# Design review: a minibinder against a RelE/ParE family toxin

A methionine lay at the heart of the site on this bacterial type II toxin-antitoxin RelE/ParE family toxin, where a helix and a strand formed a nonpolar groove. Beside it ran a rim of arginine and lysine.

Target sequence: MNGKRITIVETSVFTRRVEKLLNAEEREALVDYLAANPEAGDVMEDLGGIRKVRFAAKGKGKSGGARVIYFYHSDATPLYALTIYAKNEKADLSGDDRKAMRAVVEAIKASWKSRR

Starting binder, 67 residues: NISEKEKLLIKGLLILFGMILKNSKDESEEELFEDFKELLSEFSTISDEGKKEAKKEARKMIEEAFQ

The binder's first helix laid Ile15 and Leu16 against that methionine, target Met101, while its second helix reached target Val13 and Arg16. All structures and binding outcomes here were computed, and none was measured. Mutations always refer to the binder, and each candidate was built from and compared with the reference, the best design up to that point.

## The basic rim and neighbouring groove

With Ser24Ala and Asp35Leu, the modelled complex seemed far more tightly bound, and this candidate became the reference. Binder Asp35 had touched target Val13 and formed a salt bridge with Arg16; leucine instead lay against target Ser12, Val13 and Arg16. Nonpolar coverage was probably worth more here than the charge pair. Binder position 24 only grazed target Arg17, before and after.

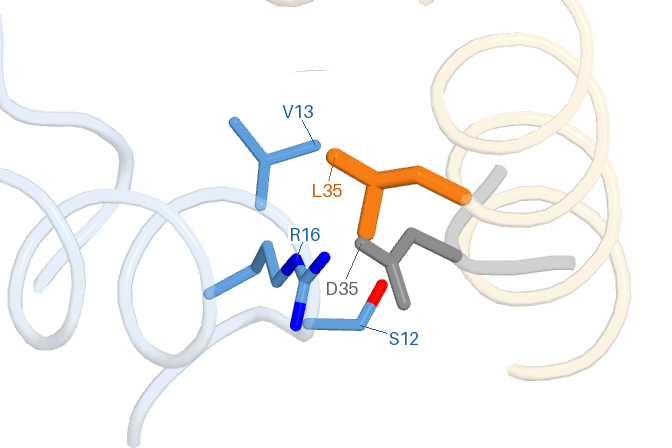
Asp35Leu, with the old side chain gray, the new one orange, and target Ser12, Val13 and Arg16 blue. Each close-up shows one of several predicted models, with close polar atoms joined by dashes; the text goes by what most predictions agree on, which may be fewer bonds.

Predicted engagement faded sharply for the Leu8Phe, Leu16Phe and Glu31Leu candidate, which was dropped. In the reference, binder Leu8 touched target Lys99, binder Leu16 nestled among target Leu82, Thr83 and Met101, and binder Glu31 paired with target Arg16. The candidate could not be placed reliably, so crowding by the rings and loss of the salt bridge remained only possible causes.

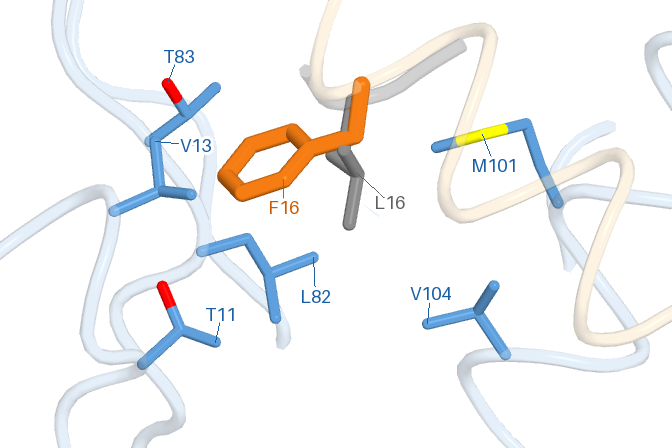
Leu16Phe overlaid on the reference pose, near target Leu82, Thr83, Met101 and Val104.

## The second helix and flanking loops

For Glu42Leu with Phe43Leu, the computed binding verdict was strongly unfavorable, and the reference stood. Binder Glu42 had hydrogen-bonded to the side chain and backbone of target Ser12, while binder Phe43 rested on target Ala107 and Ile108. Leucine offers neither a carboxylate nor a broad ring, a plausible explanation, although no dependable pose emerged to confirm it.

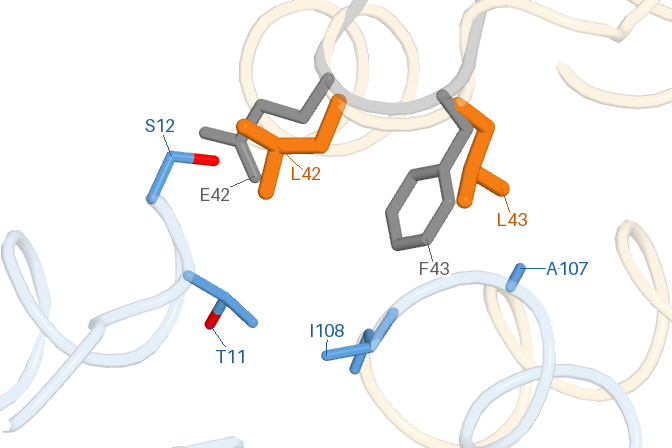
Glu42Leu and Phe43Leu overlaid on the reference pose, with target Thr11, Ser12, Ala107 and Ile108.

Carrying Asp26Glu and Leu39Ala, the binder was predicted to attach far less firmly, and neither mutation was kept. Binder Asp26 had paired with target Arg17, but glutamate found no lasting partner. Binder Leu39 had covered target Val13 and made a backbone hydrogen bond to Ser12, whereas alanine scarcely reached either. Both losses may have mattered.

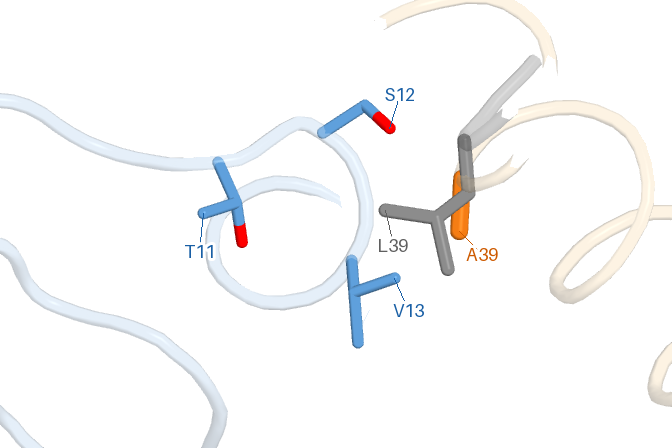
Leu39Ala beside target Thr11, Ser12 and Val13.

Once Ile20Met and Leu39Glu were introduced, the candidate became a much weaker predicted binder and was set aside. Methionine retained isoleucine's contacts with target Val13 and Arg17. Glutamate touched target Thr11 and Val13 and hydrogen-bonded to the latter's backbone, but placing a charge against valine was probably costly. Binder Asp26 also lost its salt bridge.

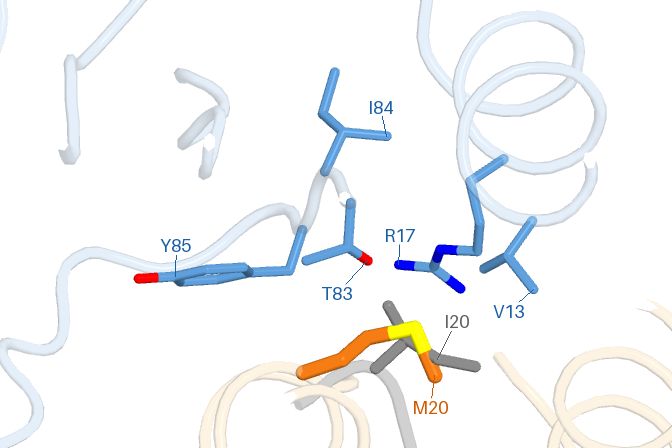
Ile20Met among target Val13, Arg17, Thr83, Ile84 and Tyr85.

## The face of the first helix

With Ile15Ser and Leu39Asn, the modelled complex seemed more loosely bound, leaving the reference unchanged. Serine exchanged isoleucine's packing against target Asp97 and Met101 for a hydrogen bond to Asp97. Asparagine still touched target Val13, but the backbone bond to target Ser12 disappeared. Both mutations removed nonpolar surface, for which the new contacts apparently did not compensate.

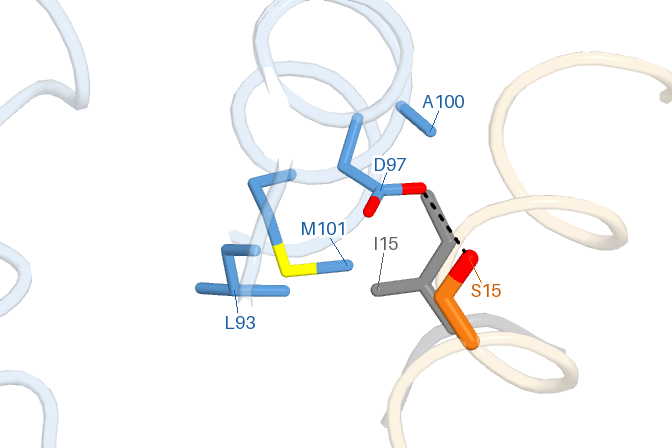
Ile15Ser facing target Leu93, Asp97, Ala100 and Met101.

Predicted engagement intensified for the Lys11Arg, Ile20Ala and Lys55Glu candidate, which became the reference. Arginine preserved lysine's salt bridge to target Asp97 and contact with Ala100, and also reached Asp96. Alanine released target Val13 but stayed against Arg17, while binder position 55 had no stable contact in either form. Binder Leu16 gained a backbone hydrogen bond to target Thr83. The smaller alanine may have let the helix settle, but no mutation was tested alone.

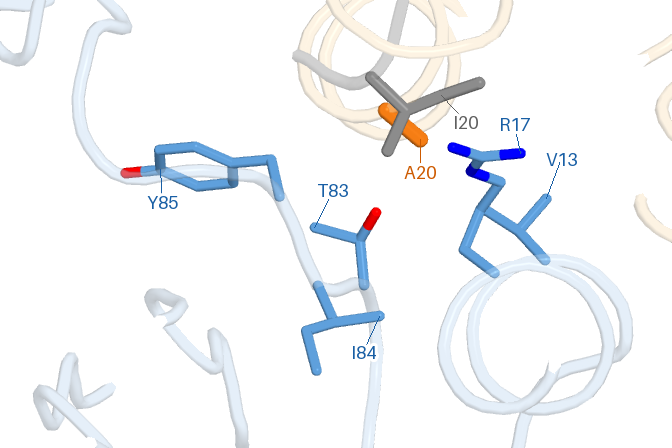
Ile20Ala near target Val13, Arg17, Thr83, Ile84 and Tyr85.

For Ile15Leu with Ala20Lys, the computed verdict was strongly unfavorable, and both were discarded. Leucine still met target Asp97 and Met101, but the new lysine traded alanine's contact with target Arg17 for a place beside the like-charged Arg16. The binder shifted, and its Arg11 lost the salt bridge to target Asp97. Charge repulsion was a plausible cause.

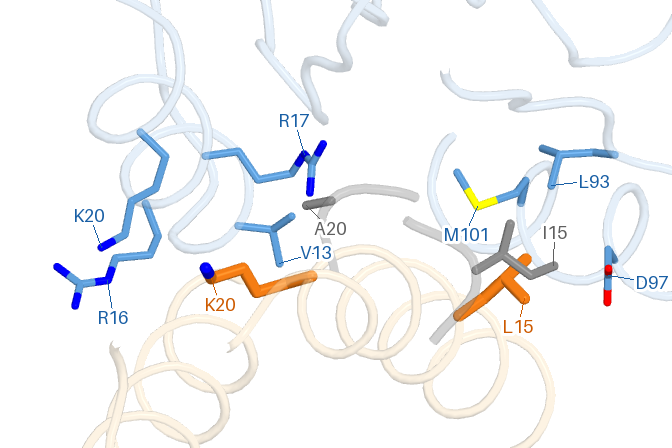
Ile15Leu and Ala20Lys with target Arg16, Arg17, Asp97 and Met101.

## The valine patch and central pocket

Carrying Leu39Phe alone, the binder was expected to attach more firmly, and it became the reference. Phenylalanine kept leucine's contacts with target Thr11 and Val13 and its backbone bond to Ser12. The gains appeared elsewhere: binder Leu16 reached target Val104, and binder Asn23 hydrogen-bonded to the backbone of target Lys87. The larger nonpolar ring may have improved how the whole binder sat.

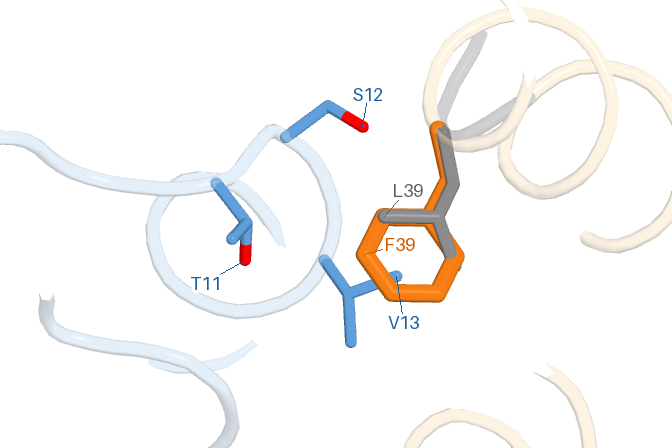
Leu39Phe against target Thr11, Ser12 and Val13.

Once Leu16Trp was introduced, the candidate became a weaker predicted binder, so leucine stayed. Tryptophan retained contact with target Leu82, Thr83, Met101 and Val104, reached Ile50 and Ile69, and hydrogen-bonded to the Met101 backbone. However, its own backbone no longer bonded to target Thr83, and binder Met19 lost contact with that residue. The extra bulk perhaps eased the helix away from the strand.

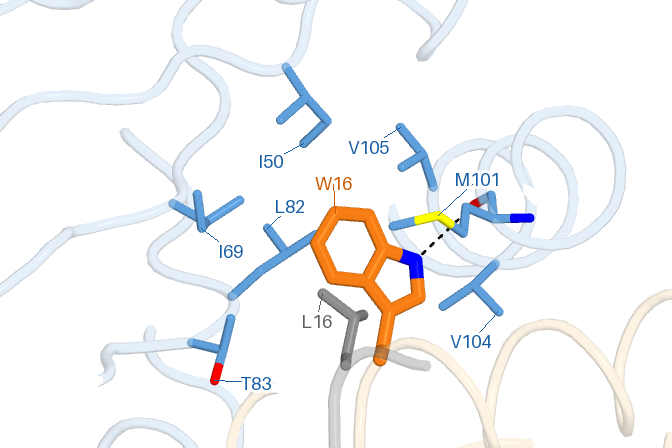
Leu16Trp among target Ile50, Ile69, Leu82, Thr83, Met101 and Val104.

With Leu16Val and Asp26Glu, the modelled complex seemed more loosely bound, and the reference held. The shorter valine lost target Val104 and the backbone bond to Thr83, suggesting an underfilled pocket. Glutamate preserved the salt bridge to target Arg17 but left target Lys20, so either mutation could have contributed.

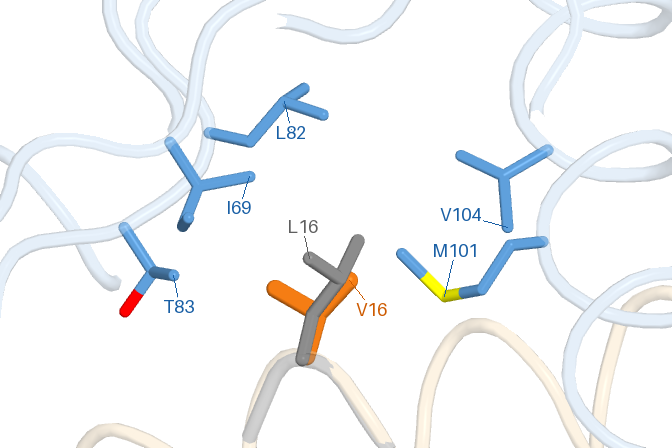
Leu16Val with target Ile69, Leu82, Thr83, Met101 and Val104.

## The arginine pair

Predicted engagement faded greatly for the Leu35Asp candidate, and leucine was retained. Aspartate recovered its salt bridge with target Arg16 but gave up target Ser12 and Val13, and binder Asn23 lost target Lys87. This reversion isolated position 35, supporting the inference that leucine's packing outweighed the charge pair.

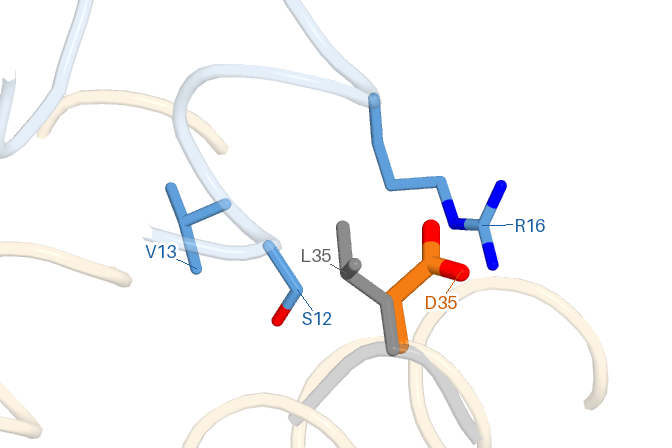
Leu35Asp beside target Ser12, Val13 and Arg16.

For Asp26Ser with Ser44His, the computed verdict was unfavorable, and neither was adopted. Serine at binder position 26 lost both the salt bridge to target Arg17 and the contact with Lys20. Histidine, replacing a serine without a steady partner, only brushed target Ser111. Removing an acid from beside the basic rim seemed the likelier cause.

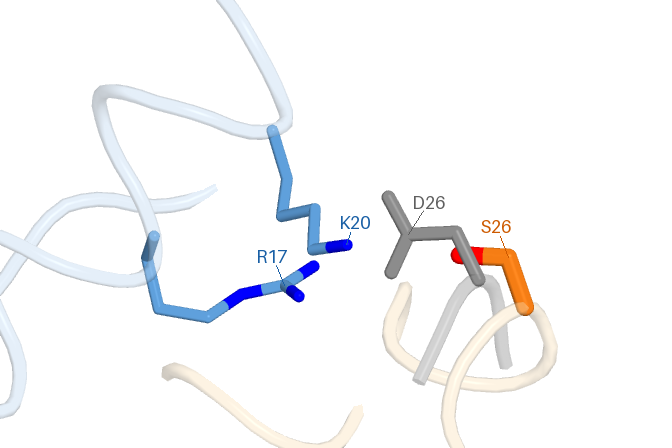
Asp26Ser near target Arg17 and Lys20.

## The serine edge and outer contacts

Carrying Ala20Gly, Glu38Asp and Phe39Tyr, the binder was predicted to attach less firmly, so the reference remained. Glycine only skimmed target Arg17, and aspartate only skimmed target Ser12, where their predecessors had packed. Tyrosine kept target Thr11 and Val13 but lost the backbone bond to Ser12, while binder Leu16 parted from target Thr83. Glycine may also have loosened the helix, though the effects could not be separated.

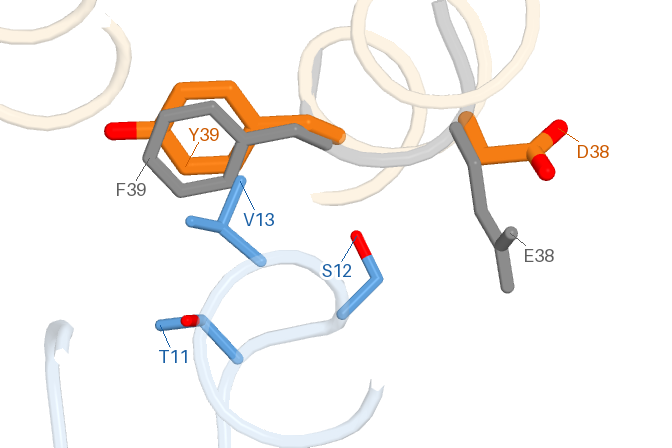
Phe39Tyr and Glu38Asp beside target Thr11, Ser12 and Val13.

Once Leu8Asp, Glu38Ile and Glu42Leu were introduced, the candidate became a far weaker predicted binder and was rejected. Binder Leu8 had rested on target Lys99 and Ala100, and both glutamates had touched target Ser12, with Glu42 supplying hydrogen bonds. No trustworthy pose resulted. Charging a packing position while stripping hydrogen-bonding groups from the polar edge may have mismatched both surfaces.

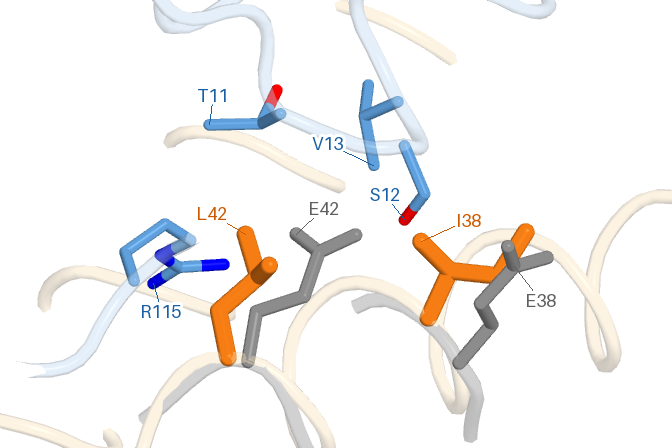
Glu42Leu and Glu38Ile overlaid on the reference pose, with target Thr11, Ser12, Val13 and Arg115.

With Leu8Lys, Leu35Trp and Phe39Asn, the modelled complex seemed far more loosely bound, and none was carried forward. Binder Leu35 and Phe39 had jointly covered target Val13, and binder Leu8 had lain against target Lys99 and Ala100. Without a reliable pose, repulsion at position 8, crowding at 35 and lost nonpolar surface at 39 remained conjectures.

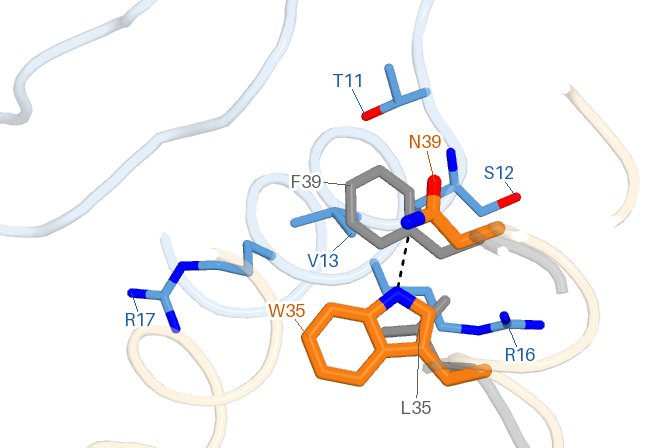
Leu35Trp and Phe39Asn overlaid on the reference pose, with target Thr11, Ser12, Val13, Arg16 and Arg17.

## The whole interface

The best design was the Leu39Phe candidate, which also carried Lys11Arg, Ile20Ala, Ser24Ala, Asp35Leu and Lys55Glu. Its interface was modelled with confidence, and its predicted binding was far better than the starting binder's.

Final sequence: NISEKEKLLIRGLLILFGMALKNAKDESEEELFELFKEFLSEFSTISDEGKKEAEKEARKMIEEAFQ

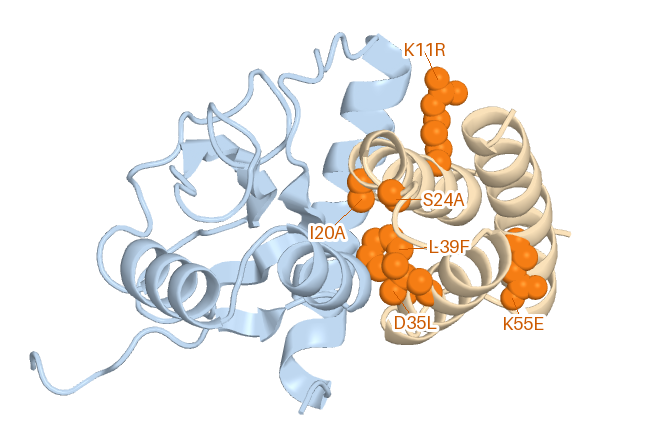
The final complex, with the target pale blue, the binder pale orange and side chains changed from the start as orange spheres.

The predictions favored nonpolar cover over target Val13, supplied by binder Leu35 and Phe39, each supported by a single-mutation comparison. In the groove around target Met101, they preferred leucine at binder position 16, flanked by Ile15 and Met19. Binder Leu8, Leu9, Leu13 and Phe43 extended that packing along the target helix.

At the margins, on evidence from combined mutations, they favored binder Arg11 by target Asp97, binder Ala20 and Asp26 by target Arg17, and binder Glu42 by target Ser12. They argued against enlarging or shrinking Leu16, placing small or polar side chains at 35 or 39, bringing positive charge to position 20, and removing the acids at 26 and 42.